Interviewer: An arginine stands out among the leucines and alanines of one helix on our target, a VOC domain-containing protein. How does the starting nanobody meet it?

The target: MAVRPAVHLAIPVDDLSAARRFYGGVLGLDEGRSTDHWIDWNLHGHQLVTHLAADRGSRQLSEVDGHPVPIPHFGLLLPVEQFHALADRLRAAGTDFVLPPYRRYPGQPAEQWTMFFHDPAGNALEFKAFLDQSQVFAR

The nanobody, numbered sequentially along its chain: EVQLVESGGGLVQPGRSLTLSCAASGSSIEYKFMGWYRQAPGKQRELVAAIIGDKTGYADSVKGRFTISRDNAKNSIYLQMNSLRPEDTALYYCARFGNVLTGLDYWGQGTQVTVSS

In silico complex, binder last:
């Protein structure tokens, strides 16, 4: 079976144990290889790596649909049901929301659920769910 | 295969305390997102308490009365329920939440708690 291209993303963290509790625990991702300085995560077939580092990088904001959102950010597009299940899990875990779950572009073709939050190291994540999957790459 | 077994339920008078236990087998729970849910007759399951590592969270209706904890050596979580009220009567479930993308969660069979004068 041929391997499909996948995203490789490395992000800085300041505590690998906290990263495990969040990525392995709260998000439930499978852990791959690790060392004292980094941990590989299986993000739905994409490789996410948490690297121990002192510098957390950029914390800029940009505006989307009337809301300031952090850049950079990363995450997945989810089915609506999985989006809400994740949101409930994040609330129960006391997650630091930047933008709690809300509907973006209501009543429009690109209508979507979205939420922004930080991991324990302050990296920004966005998970979203389009109500109409045909709109993900629409022009 | 992960299995979760709850125990410690029973009939108690209002104002009393109970400790529920959930023993896991088949896999470590150390980093995992674990929780207690309850379901009263005719109602949907609701989250009562959750734990990941050292962080805990509680439903508003039980804050200050219930405490969730984890014992990694026994591969178990606990729910200490103090100042029990009749509205706490429910079937209490232990859950381990898996990968958010697959939706593969593990649930116990539940233990009944009945608070009645």
């Amino acid at each position: 079976m041929a391997v499909r291209p996948a995203v490789h993303l490395a992000i800085p963290v300041d505590d690998l144990s906290a990263a495990r509790r969040f990525y392995g625990g709260v998000l439930g991702l499978d852990e791959g290889r690790s060392t004292d300085h980094w941990i590989d995560w299986n993000l739905h077939g994409h490789q996410l790596v948490t690297h121990l580092a002192a510098d957390r990088g950029s914390r800029q904001l940009s505006e989307v649909d009337g809301h300031p959102v952090p850049i950079p950010h990363f995450g997945l597009l989810l089915p609506v049901e999985q989006f809400h299940a994740l949101a409930d899990r994040l609330r129960a875990a006391g997650t630091d929301f930047v933008l709690p779950p809300y509907r973006r572009y209501p009543g429009q073709p690109a209508e979507q659920w979205t939420m922004f939050f930080h991991d324990p190291a302050g990296n920004a994540l966005e998970f979203k769910a389009f109500l109409d999957q045909s709109q993900v790459f629409a022009r | 295969e992960v299995q979760l077994v709850e125990s410690g339920g029973g009939l108690v008078q209002p104002g009393r305390s109970l400790t529920l236990s959930c023993a896991a087998s088949g896999s470590s729970i150390e980093y995992k997102f674990m929780g207690w849910y309850r379901q009263a007759p005719g109602k949907q399951r609701e989250l009562v308490a959750a734990i990941i590592g050292d962080k805990t969270g509680y439903a508003d209706s039980v804050k200050g009365r219930f405490t969730i904890s984890r014992d990694n050596a026994k591969n178990s979580i606990y729910l200490q329920m103090n100042s029990l009220r009749p509205e706490d009567t429910a079937l209490y479930y232990c859950a381990r939440f898996g990968n958010v993308l697959t939706g593969l969660d593990y649930w116990g069979q539940g233990t009944q708690v009945t608070v009645s004068s």

Designer: That is target Arg89. The binder's Asp105 forms a salt bridge with it, the Gly98 backbone hydrogen-bonds to it, and Phe33, Phe97 and Val100 lie against it. All structures and binding effects here are computed, and would take experiments to confirm.

Interviewer: How would you classify the effect on binding of leucine in place of binder Gly103?

Designer: Greatly increased, by prediction, so it stays. The glycine in CDR3 has no lasting contact, whereas leucine rests against target Gln82 and Ala85. It probably helps by covering more of the helix that carries Arg89.

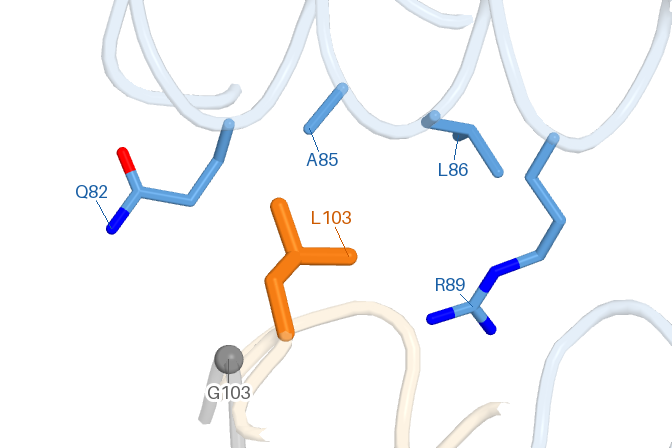
Leucine in place of Gly103 near target Gln82, Ala85, Leu86 and Arg89, with the old residue gray, the new orange and the target's blue. Here and below, any dashes link polar atoms that lie close in one sampled model; the discussion ignores those that don't recur across predictions.

Interviewer: How does tyrosine in place of binder Lys32 compare with the best design so far?

Designer: It is predicted to underperform badly. The CDR1 lysine only grazes target Gly24 and Gly25, and with tyrosine no reliable bound arrangement emerges. A rigid ring may fit poorly there, but there are no contacts to confirm that. Lysine stays.

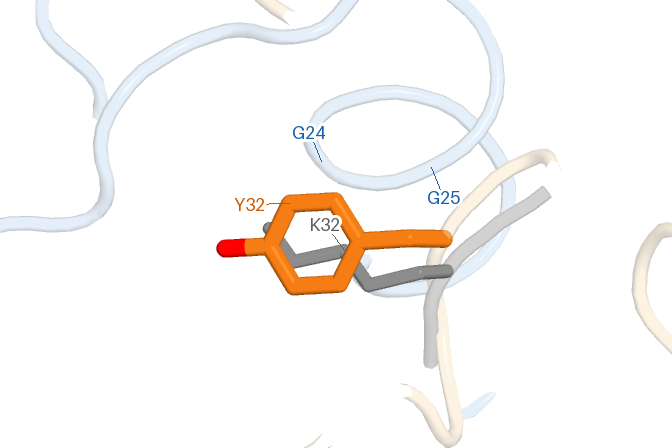
Tyrosine in place of Lys32, with target Gly24 and Gly25.

Interviewer: Your verdict on serine in place of binder Gly98?

Designer: Strongly detrimental in the prediction, so glycine remains. Its backbone hydrogen-bonds to target Arg89, while the serine version cannot be placed on the target with confidence. CDR3 may need glycine's small size or unusual backbone freedom here.

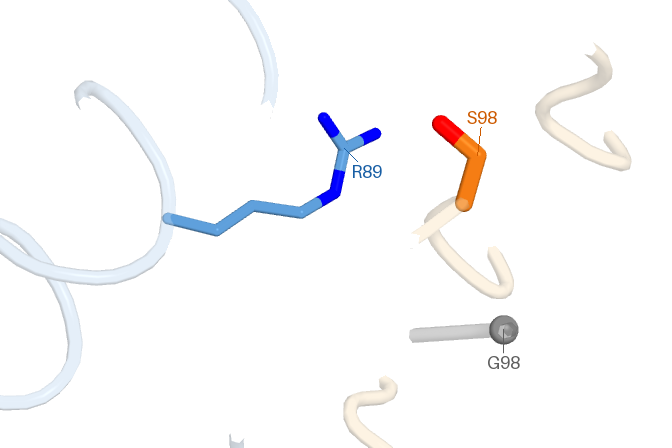
Serine in place of Gly98, with target Arg89.

Interviewer: Would asparagine in place of binder Gly57 be worth keeping?

Designer: Yes, predicted binding improves, and it carries forward. Where glycine makes no consistent contact, this CDR2 asparagine leans on target Ala92 and hydrogen-bonds to the backbone of Arg91 and Ala92. An amide plausibly suits the exposed backbone at a helix end. Binder Lys55 also gains a bond to the backbone of target Ala93.

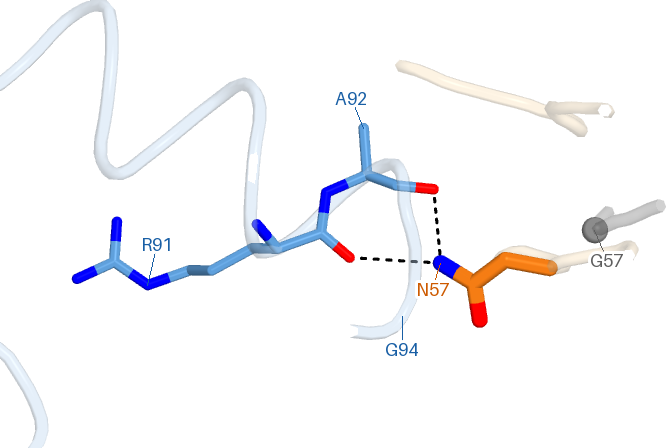
Asparagine in place of Gly57, with target Arg91, Ala92 and Gly94.

Interviewer: With lysine in place of binder Asn57 and isoleucine in place of Val100, is binding increased, decreased or unchanged?

Designer: Sharply decreased, as modelled, and neither is kept. Lysine still touches target Ala92 but loses asparagine's hydrogen bonds. Isoleucine lies against target Ala85, Leu86 and Arg89, without valine's backbone bond to Leu27. Either loss could matter, and this round cannot separate them.

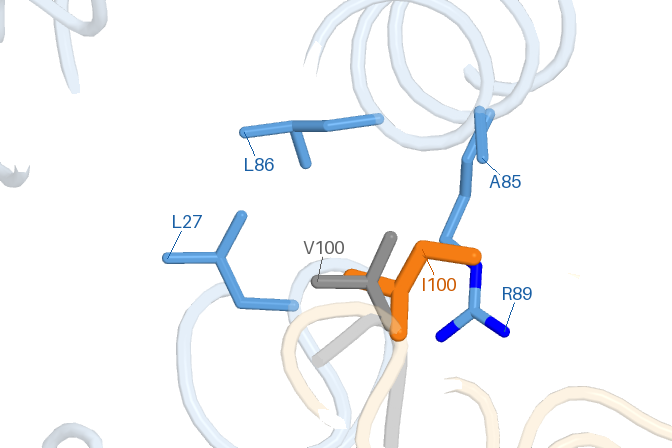
Isoleucine in place of Val100, with target Leu27, Ala85, Leu86 and Arg89.

Interviewer: Evaluate alanine in place of binder Phe33, together with leucine in place of Ile52.

Designer: The pair is expected to fall far short of the best design so far, and is dropped. Phe33 spans target Val26, Arg89, Ala92 and Ala93, while alanine hardly reaches Gly25. Binder position 52 moves from target Arg21 to Ala92 and Ala93, perhaps filling the ring's space inadequately.

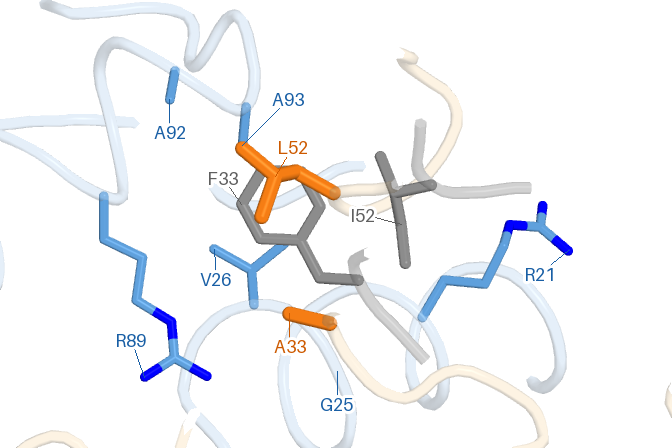
Alanine in place of Phe33 and leucine in place of Ile52, with target Arg21, Val26, Arg89, Ala92 and Ala93.

Interviewer: What is the verdict on valine in place of binder Ile52 with isoleucine in place of Gly98?

Designer: Highly detrimental, by prediction, so both are discarded. Valine retains contact with target Arg21 and adds Gly25 and Val26, but position 98 loses its backbone bond to target Arg89. Given the serine result, I suspect the loss of glycine, though valine is not assessed alone.

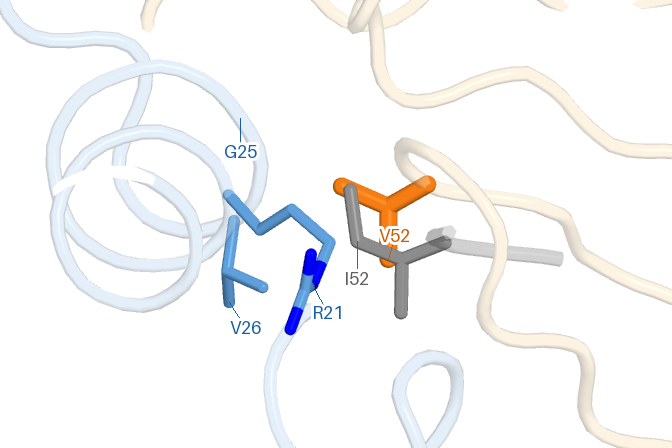
Valine in place of Ile52, with target Arg21, Gly25 and Val26.

Interviewer: If the binder takes leucine in place of Phe33 and phenylalanine in place of Val100, are they worth keeping?

Designer: Yes, computed binding improves, and both are adopted. Phe100 preserves the backbone bond to target Leu27 and contact with Leu27 and Leu86, and newly reaches Leu29, Leu78 and Phe127. Leu33 covers less than the old ring but still meets target Arg89 and Ala93. Filling that hydrophobic pocket is a likely explanation, although the credit belongs to the pair.

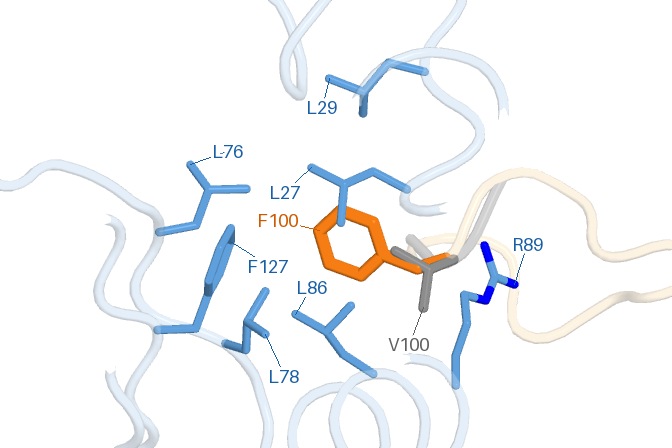
Phenylalanine in place of Val100, with target Leu27, Leu29, Leu78, Leu86 and Phe127.

Interviewer: Classify the effect of valine in place of binder Tyr31 plus lysine in place of Asn99.

Designer: Predicted binding decreases, so neither stays. Tyrosine lies across target Ser17, Arg20 and Arg21, whereas valine merely brushes Gly25. Lysine trades asparagine's bond to the target's Gly28 backbone for a salt bridge with Asp30. The new charge pair apparently cannot make up for the losses.

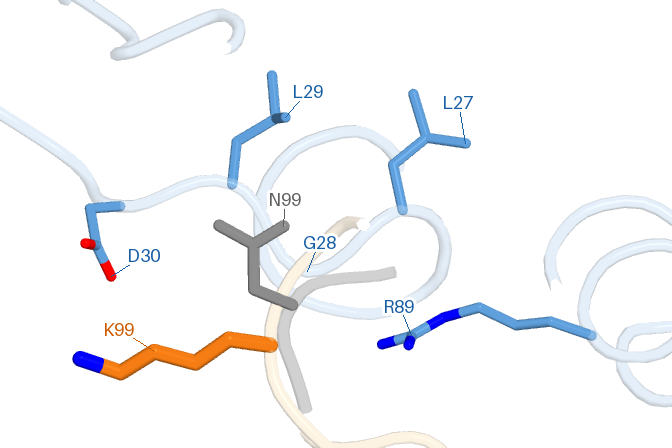
Lysine in place of Asn99, with target Gly28 and Asp30.

Interviewer: How does proline in place of binder Leu101 compare?

Designer: It is predicted to roughly match the best design so far, which keeps leucine. Proline retains contact with target His44 and the backbone bond to Gln82, but loses Leu76. Next door, binder Phe100 switches its backbone bond from target Leu27 to Gly28, suggesting that the loop can adjust.

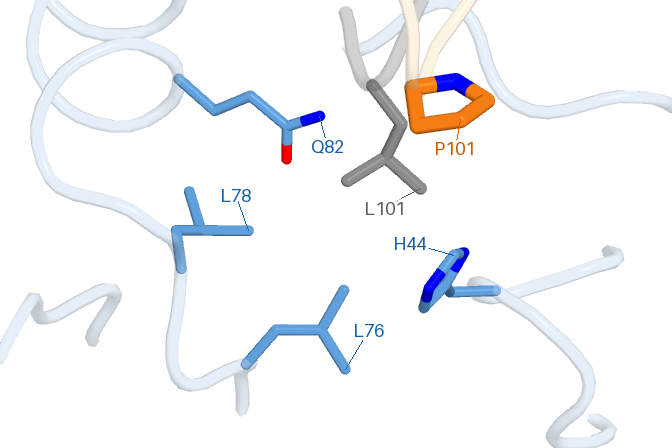
Proline in place of Leu101, with target His44, Leu76, Leu78 and Gln82.

Interviewer: And the verdict on phenylalanine in place of binder Leu101?

Designer: Neutral, as computed, so leucine remains. The ring gives up target Leu76 and settles against Leu78, Pro79 and Gln82, while the His44 contact and backbone bond persist. This position seems to tolerate quite different nonpolar shapes.

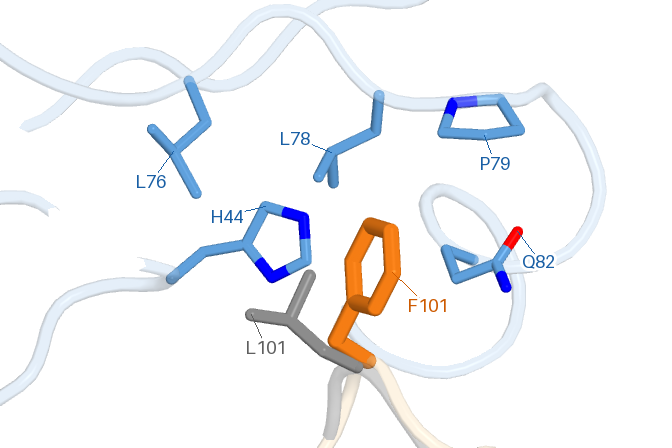
Phenylalanine in place of Leu101, with target His44, Leu76, Leu78, Pro79 and Gln82.

Interviewer: Is tryptophan in place of binder Phe97 worth adopting?

Designer: Not especially; predicted binding barely changes, and phenylalanine stays. Both rings lie against target Arg89. Tryptophan adds target Ala92, while Arg89 gains contact with binder Phe100 and loses Leu33. The smaller ring may already be enough.

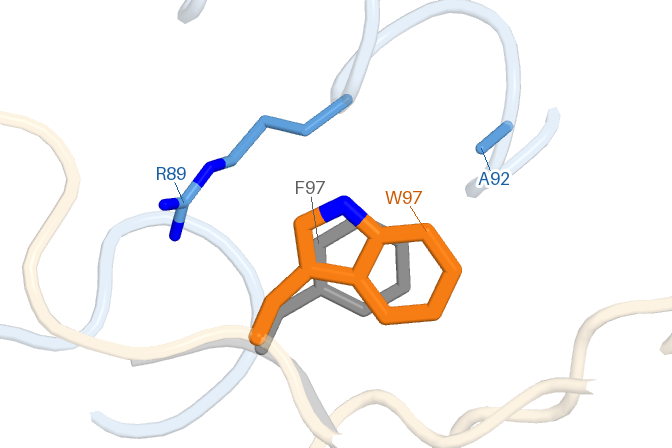
Tryptophan in place of Phe97, with target Arg89 and Ala92.

Interviewer: How do you classify glycine in place of binder Asn57 with glutamine in place of Asn99?

Designer: Modelled binding decreases, so both asparagines remain. Glycine forfeits the bonds to the backbone of target Arg91 and Ala92. Glutamine still touches target Gly28 but no longer hydrogen-bonds there, perhaps because it is too long. The earlier gain from Asn57 suggests its removal matters, though both replacements may contribute.

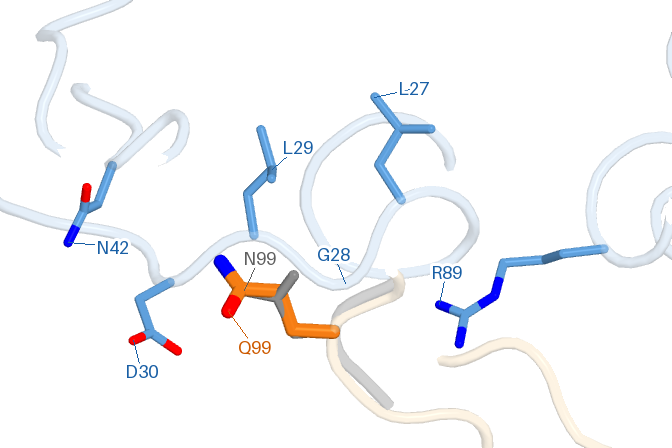
Glutamine in place of Asn99, with target Leu27, Gly28, Leu29 and Asp30.

Interviewer: Evaluate glycine in place of binder Leu103 against the best design so far.

Designer: It is expected to perform about equally, and leucine is retained. Contact with target Glu81 and Gln82 disappears at little apparent cost, despite leucine's large benefit in the first round. The contacts don't explain this; possibly the replacements adopted since then anchor the binder well enough without it.

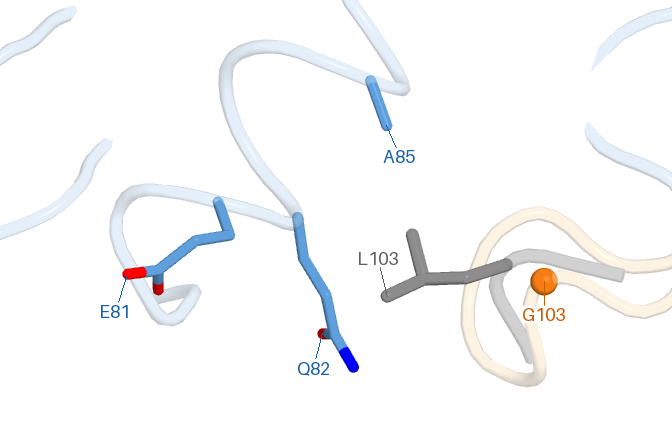
Glycine in place of Leu103, with target Glu81, Gln82 and Ala85.

Interviewer: Your verdict on aspartate in place of binder Gly53?

Designer: Severely detrimental in the prediction, so glycine stays. It scarcely meets target Arg21, while aspartate forms a salt bridge there. However, binder Tyr31 loses target Ser17, and binder Lys55 loses its hold on target Gly94. Adding a side chain may distort CDR2, costing more than the salt bridge returns.

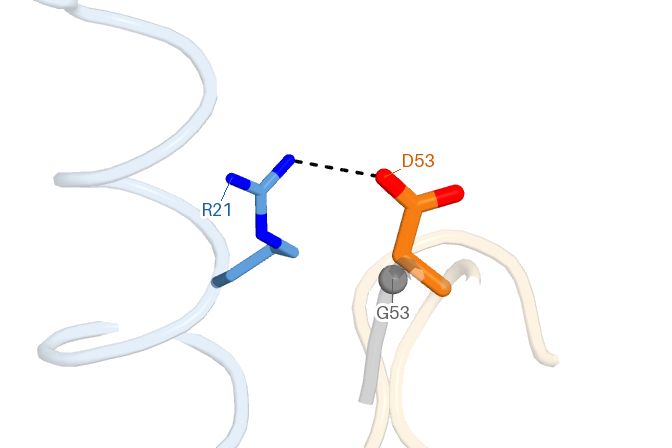
Aspartate in place of Gly53, with target Arg21.

Interviewer: Which design is best overall?

Designer: The one from round eight, carrying Leu33, Asn57, Phe100 and Leu103. It is predicted to bind far better than the start, with a confidently modelled interface.

Its sequence: EVQLVESGGGLVQPGRSLTLSCAASGSSIEYKLMGWYRQAPGKQRELVAAIIGDKTNYADSVKGRFTISRDNAKNSIYLQMNSLRPEDTALYYCARFGNFLTLLDYWGQGTQVTVSS

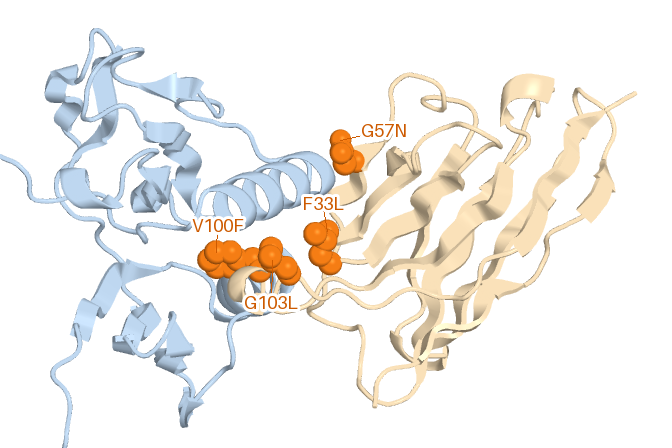
The whole final complex, with the target pale blue, the binder pale orange and the side chains that differ from the start as orange spheres.

Interviewer: So what does this target want from a binder?

Designer: The predictions favor nonpolar packing surrounded by hydrogen bonds to the target's backbone. That means binder Phe100 in the pocket around target Leu27, Leu78 and Phe127, paired with binder Leu33, and Asn57 bonding to the helix end. Target Arg89 is met by an aromatic ring at binder position 97, glycine at 98 and Asp105, which is never varied. Binder Tyr31, Ile52 and Asn99 look worth preserving, though the evidence comes from paired replacements. Position 101 accepts several nonpolar side chains, and leucine at 103 helps early but seems dispensable later.

The predictions disfavor side chains at binder Gly98, aspartate at 53, tyrosine at 32 and probably shrinking position 33 to alanine. They also argue against gaining a salt bridge at the expense of existing packing and backbone bonds.